Nanobody mutations against a YdhG-like protein

The nanobody covers a largely helical surface of a YdhG-like domain-containing protein from Ekhidna. One target helix presents isoleucine and leucine beside acidic side chains, and a short helix and loop lie alongside it.

Target sequence: MSTIQHFILGLDGQQKAIVSYLHHMMLEYDLIGKIRFKIPMYFQKSWVCYLNPIKNDGIELAFLNGYQLSNEQGILQAKNRKMVAGIDIFHVNEIPETAVREIINEALILDQIAKTKN

Starting nanobody: EVQLVESGGGLVQAGGSLRLSCAASGFTFSSYIMYWYRQAPGKQRVVVASISRDGSTSYSNSVKGRFTISRDNAKNTVYLQMNSLKPEDTAVYYCARISKRGGLATYHWGQGTQVTVSS

The predicted pose of the binder on its target:
Amino acid sequence: MSTIQHFILGLDGQQKAIVSYLHHMMLEYDLIGKIRFKIPMYFQKSWVCYLNPIKNDGIELAFLNGYQLSNEQGILQAKNRKMVAGIDIFHVNEIPETAVREIINEALILDQIAKTKN
Amino acid sequence: EVQLVESGGGLVQAGGSLRLSCAASGFTFSSYIMYWYRQAPGKQRVVVASISRDGSTSYSNSVKGRFTISRDNAKNTVYLQMNSLKPEDTAVYYCARISKRGGLATYHWGQGTQVTVSS
Repeated sequence: MSTIQHFILGLDGQQKAIVSYLHHMMLEYDLIGKIRFKIPMYFQKSWVCYLNPIKNDGIELAFLNGYQLSNEQGILQAKNRKMVAGIDIFHVNEIPETAVREIINEALILDQIAKTKN
Repeated sequence: EVQLVESGGGLVQAGGSLRLSCAASGFTFSSYIMYWYRQAPGKQRVVVASISRDGSTSYSNSVKGRFTISRDNAKNTVYLQMNSLKPEDTAVYYCARISKRGGLATYHWGQGTQVTVSS
């Protein structure tokens, strides 16, 4: 059982449902999930995204280099952060799966190339 | 002024091939990562491929193995070779350059070129 699975077992309600769903989705990609700063974080070539418990029983899916994302789906919010952008989710049935998958794919492509020298 | 002009789109039967070009001007082309995005009818614009200044490439899973991005820095041009085309590849294709300003990315888009794949 992974350390993220132990983290999930420690959650209740919608937070547990949302993290379980999104973690399973992350496993479809070549991402390595680890607990960092007491939350699940996902790595390809650098750290890509994380799942952060927020108030009102929600989870933020946040992208560490979210400022590079196009936000063509219109759902990412920076919340006064200069690099990070994410989406707040309060019910597992309200996860915008198509948009989330598009954003993950964009983030992975940008991550793969972003460390290329100018 | 940054300008990106796509060309090479058209109507093609499923299984066919097209080569898109994007002519760039108004910036030091060789210093930038270049991208192809596409926008299918009724959908959002999504990334298809990227190419670094040193030629390293990355692809979305939906096109990997079928599409090849390349660049010619002497001609300020980025290309997308599209093979084994499928009807779901029907979209307007955009080349893009990303600029950072104060920690925020600004996307520079071309006008796009229509690719239509019929069965």

Numbering runs sequentially along each chain, without an antibody scheme. All structures and outcomes here come from computational prediction and assessment of the interface, not from measurement. Each design makes one mutation in the binder and is compared with the baseline, the best design so far.

Problem 1. What does S to W at position 50, in CDR2, do?

Solution. Predicted affinity falls sharply. Binder S50 rests against target I113, and with tryptophan the complex cannot be modelled reliably. The large ring probably has no room against the helix.

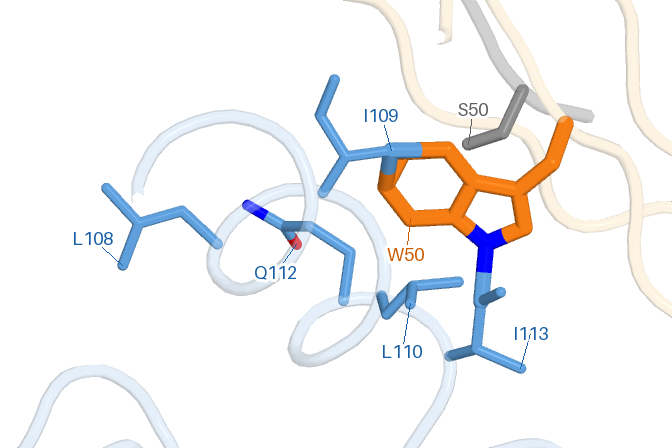
S to W at position 50, with the old side chain gray, the new one orange and target residues, including I109 and I113, blue. Dashes in these pictures mark polar contacts in a single prediction; a bond that most other predictions lack is treated as absent in the text.

Problem 2. What about S to G at position 50?

Solution. Predicted affinity rises, and G50 enters the baseline. Glycine only grazes target I109 and I113, and binder Q44 loses contact with target E72. The contacts do not explain the gain, though removing a polar hydroxyl beside hydrophobic residues may help.

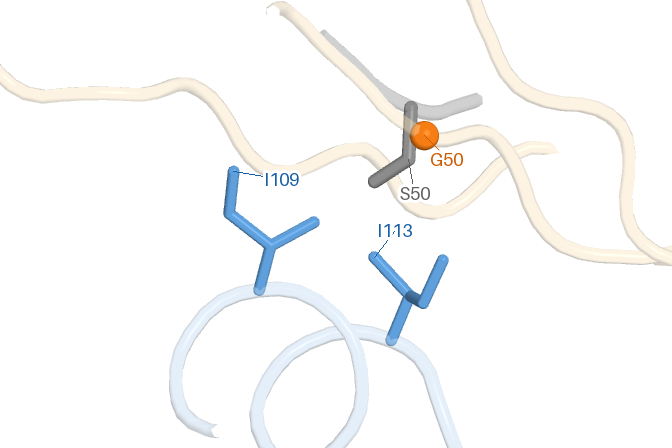
S to G at position 50, with target I109 and I113.

Problem 3. How does Y to L at position 107, in CDR3, fare?

Solution. Predicted affinity falls steeply. The tyrosine lies against target Q68, L69 and S70, and hydrogen bonds to E106 and the backbone of Q68 and S70. A leucine side chain cannot form such bonds, and no dependable binding arrangement emerges.

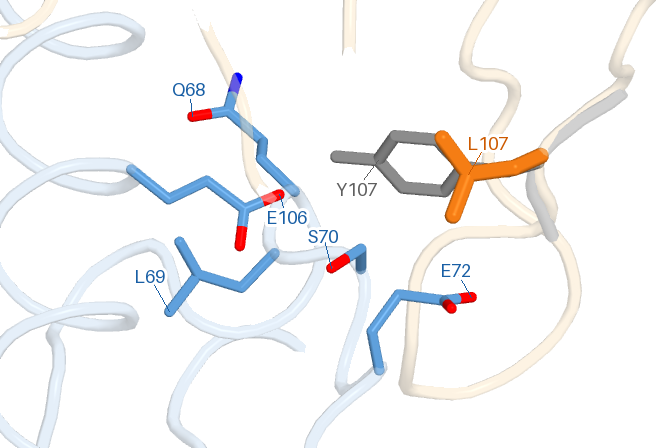
Y to L at position 107, with target Q68, L69, S70 and E106.

Problem 4. What follows from L to V at position 104, in CDR3?

Solution. Predicted affinity holds steady, so L104 stays. Leucine only brushes target G66, Y67, N71 and A85, and the shorter valine makes no lasting contact. There was apparently little to lose.

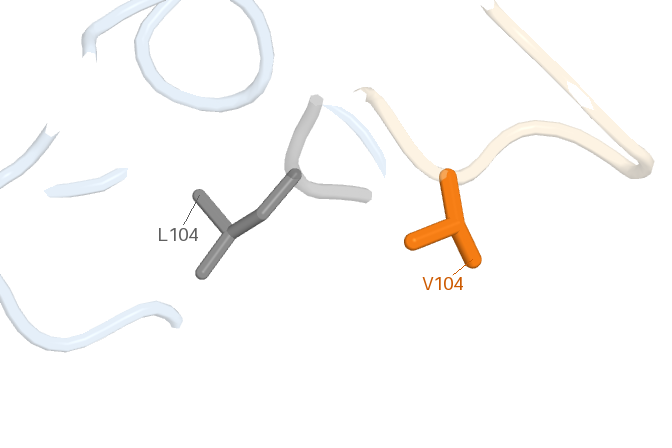
L to V at position 104, with the old binder overlaid on the new pose and no target residue near enough to draw.

Problem 5. What happens with A to V at position 105, in CDR3?

Solution. There is little change in predicted affinity, and A105 remains. Alanine touches target Q68 and shares a backbone hydrogen bond with Y67. Valine loses that bond but leans on both residues, perhaps an even trade.

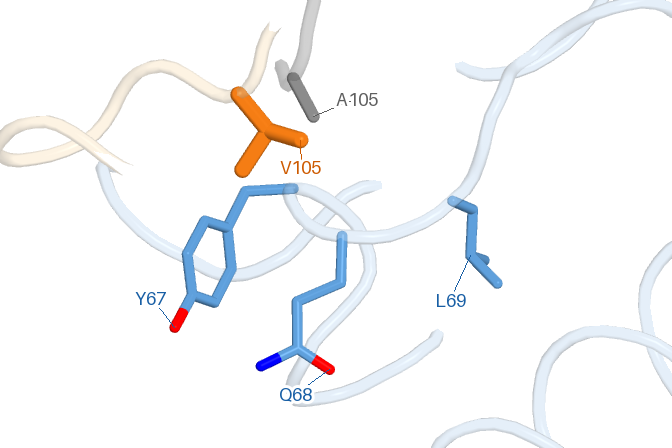
A to V at position 105, with target Y67, Q68 and L69.

Problem 6. What is the effect of S to Y at position 58, in CDR2?

Solution. The result is a large fall in predicted affinity. Serine fits against target I109 and Q112, whereas the tyrosine design cannot be placed with confidence. Its ring may crowd the helix.

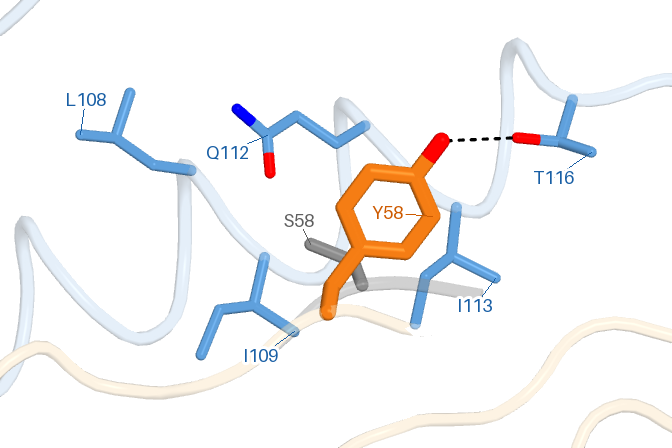
S to Y at position 58, with target I109, Q112 and I113.

Problem 7. And S to L at position 58?

Solution. Predicted affinity again falls far, with no trustworthy model of the complex. Leucine could suit target I109 chemically, so its bulk is the likelier difficulty.

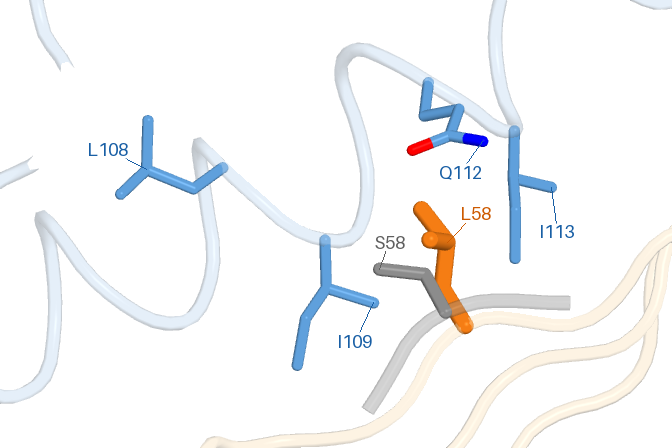
S to L at position 58, with target I109, Q112 and I113.

Problem 8. How does L to R at position 104 compare?

Solution. Predicted affinity rises, and R104 is carried forward. Where leucine made only glancing contact, arginine lies against target Y67 and A78 and hydrogen bonds to the backbone of R81, M83 and V84. Its length and guanidinium group plausibly suit the carbonyls of this loop.

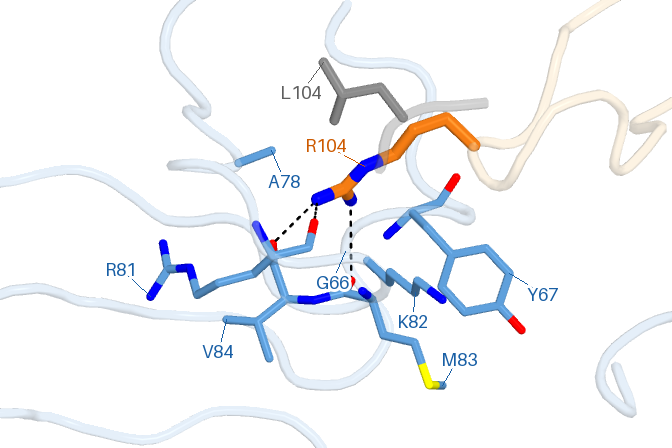
L to R at position 104, with target Y67, A78, R81, M83 and V84.

Problem 9. What does Y to I at position 107 do?

Solution. Predicted affinity falls heavily. Isoleucine keeps contact with target S70 but gives up Q68, L69 and the tyrosine's hydrogen bonds. A short, branched hydrocarbon seems unable to span this site.

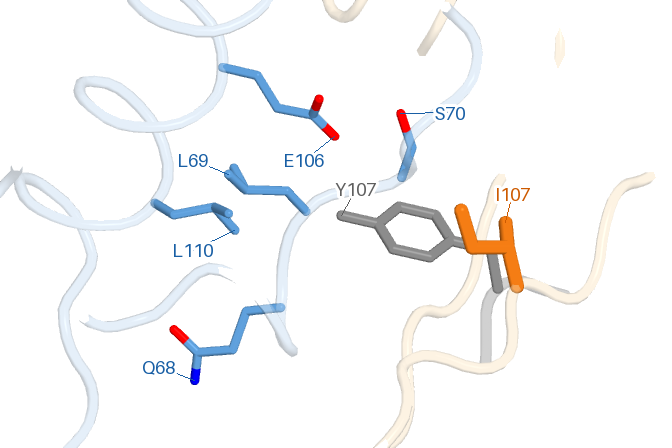
Y to I at position 107, with target Q68, L69, S70 and E106.

Problem 10. What about T to Y at position 57, in CDR2?

Solution. Predicted affinity is about the same, and T57 stays. Threonine skims target I113, and tyrosine merely skims Q112 as well. Elsewhere, binder R53 approaches the similarly charged target K115, and binder Y107 loses its hydrogen bond to target E106, suggesting that this bond is dispensable.

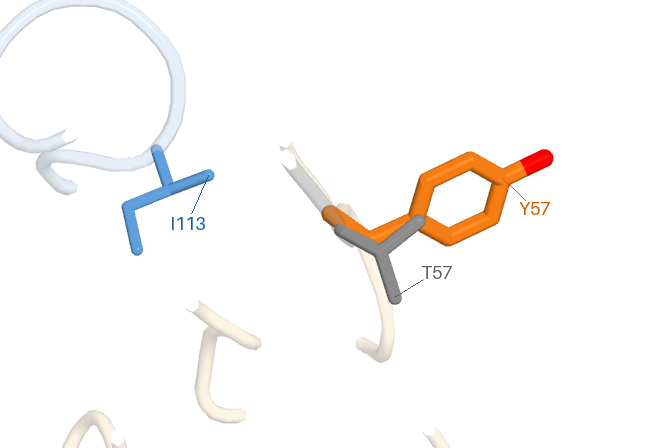
T to Y at position 57, with target I113.

Problem 11. How does S to Y at position 31, in CDR1, fare?

Solution. Predicted affinity hardly moves, leaving the baseline as it is. Neither residue makes persistent contact with the target, so the ring presumably has nothing to add.

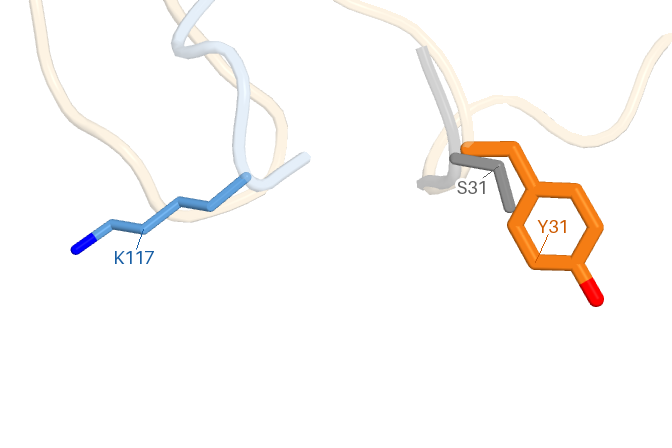
S to Y at position 31, with target K117.

Problem 12. What happens with I to E at position 33, in CDR1?

Solution. Predicted affinity rises sharply, and E33 joins the baseline. Glutamate touches target I113 and A114, just as isoleucine does in the preceding baseline. The differences lie elsewhere: binder K100 gains a hydrogen bond to the backbone of target K115, binder S58 reaches target I113, and binder Y107 loses its bond to target E106.

Binder R53 also comes close to target K115. The new negative charge may offset these clustered positive charges and let the loops settle against the target, although glutamate makes no direct salt bridge to it.

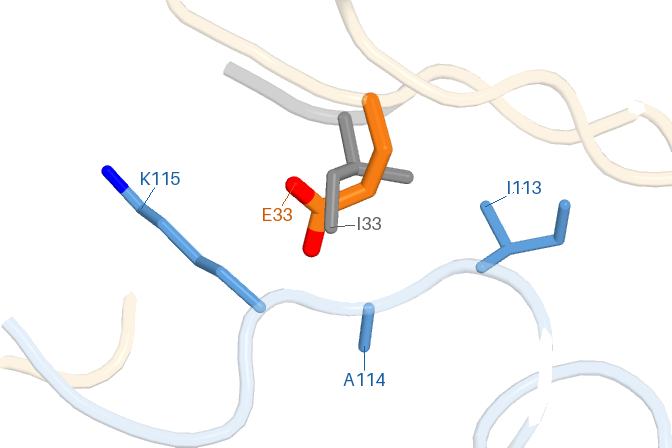
I to E at position 33, with target I113, A114 and K115.

Problem 13. What follows from R to V at position 104?

Solution. Predicted affinity stays roughly level, and the baseline keeps R104. Valine loses the contacts with target Y67 and A78 and the bonds to R81, M83 and V84. Binder A105 also trades its backbone bond with target Y67 for packing. The contacts do not explain why this costs so little; arginine may matter less once E33 is present.

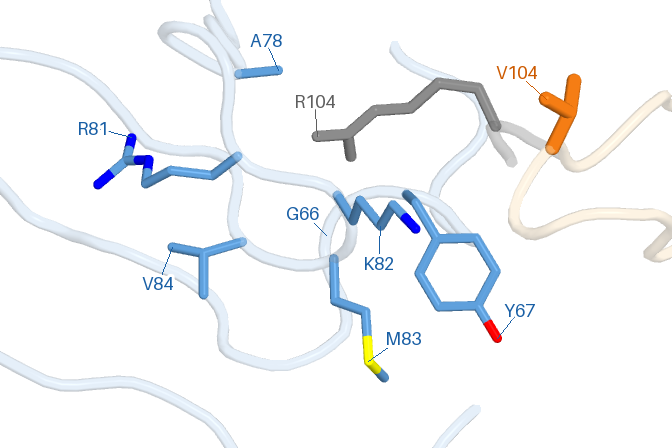
R to V at position 104, with target Y67, A78, R81, M83 and V84.

Problem 14. What is the effect of G to A at position 50?

Solution. No clear shift in predicted affinity appears, so G50 remains. The methyl group meets target I113 more fully, while binder E33, Y35 and S58 lose contact with target A114, I109 and I113, respectively. These changes may cancel out.

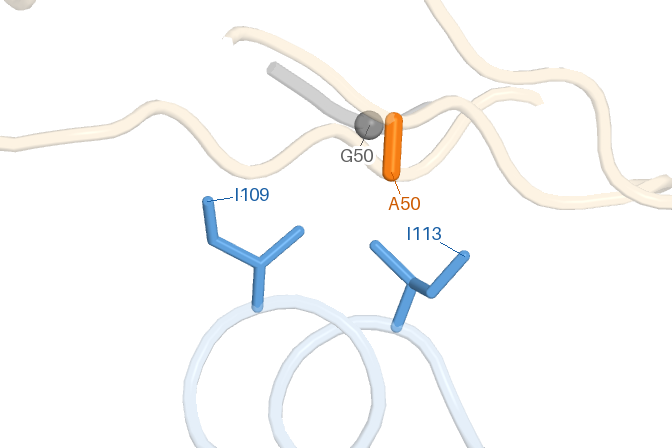
G to A at position 50, with target I109 and I113.

Problem 15. How does Y to A at position 107 compare?

Solution. Predicted affinity falls a long way. Alanine has no stable hold on the target, losing the packing and backbone bonds along Q68 to S70. A new hydrogen bond from binder E33 to the backbone of target K115 evidently does not compensate.

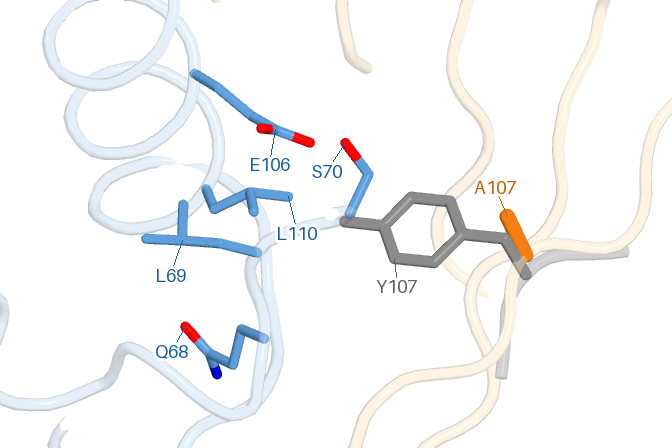
Y to A at position 107, with target Q68, L69 and S70.

Problem 16. What does S to L at position 58 do on the present baseline?

Solution. Predicted affinity falls, though less severely than in design 7. Leucine now sits against target I109, Q112 and I113, the same partners as serine. That alone does not explain the loss, but a tight space would fit both the leucine and tyrosine results.

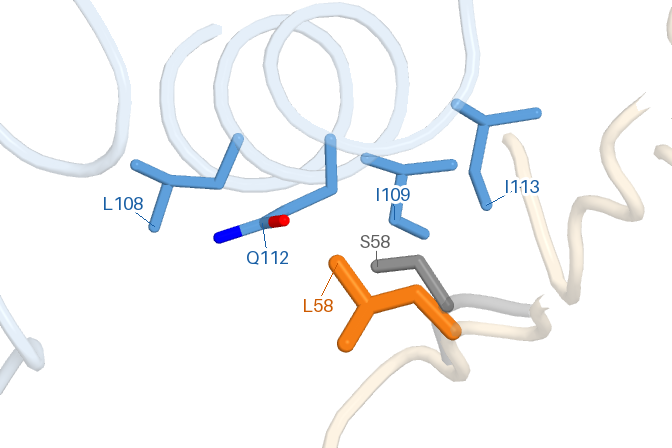
S to L at position 58, with target I109, Q112 and I113.

Problem 17. What about E to V at position 33?

Solution. With valine, predicted affinity falls. It keeps contact with target I113 but loses A114. Binder K100 no longer bonds to target K115, and binder R53 is no longer near that lysine. Since isoleucine and valine both trail glutamate, the charge probably matters.

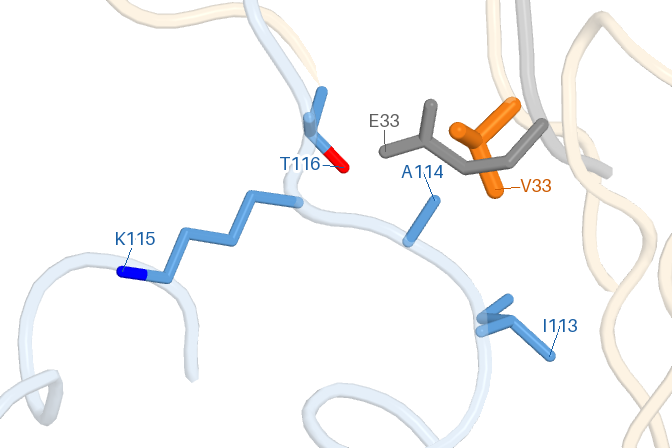
E to V at position 33, with target I113, A114 and K115.

Problem 18. How does Y to L at position 107 fare on the present baseline?

Solution. A steep fall in predicted affinity follows. Leucine touches only target S70, losing the packing against Q68 and L69 and the backbone hydrogen bonds. None of the replacements separates the role of tyrosine's ring from that of its hydroxyl.

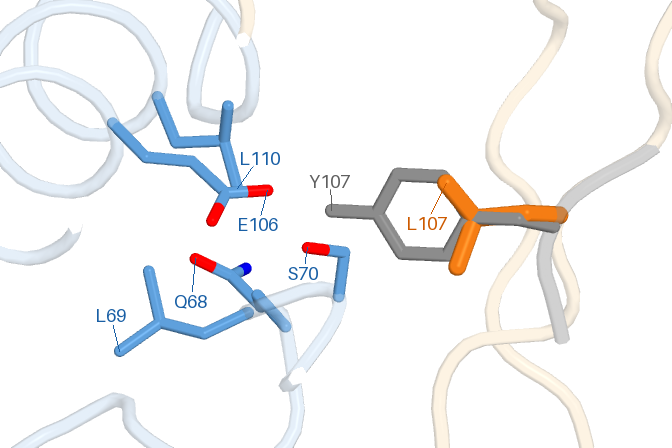
Y to L at position 107, with target Q68, L69 and S70.

Design 12 ranks best overall, with predicted affinity far above the start and a confidently modelled interface. It carries I to E at position 33, S to G at position 50 and L to R at position 104.

Final sequence: EVQLVESGGGLVQAGGSLRLSCAASGFTFSSYEMYWYRQAPGKQRVVVAGISRDGSTSYSNSVKGRFTISRDNAKNTVYLQMNSLKPEDTAVYYCARISKRGGRATYHWGQGTQVTVSS

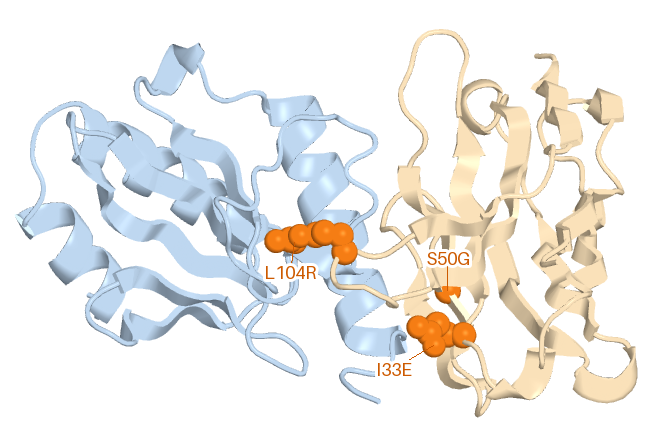
The whole final complex, with the target pale blue, the binder pale orange and side chains that differ from the start as orange spheres.

Against this target, the predictions favor tyrosine at binder position 107, where it packs along target Q68 to S70 and bonds to the backbone. They favor glutamate at 33, near the end of the target helix, and small residues facing that helix: glycine or alanine at 50 and serine at 58. Arginine at 104 improves on leucine, although valine does about as well once E33 is present.

The modelled interface also includes binder Y35 against target I109, L110 and I113, binder Y37 bonded to target E106, and binder R45 paired with target E72, though no mutation tests them. The substitutions at binder positions 31, 57 and 105 make little difference. The predictions argue against bulky side chains at 50 and 58, branched hydrophobic residues at 33, and aliphatic replacements for Y107.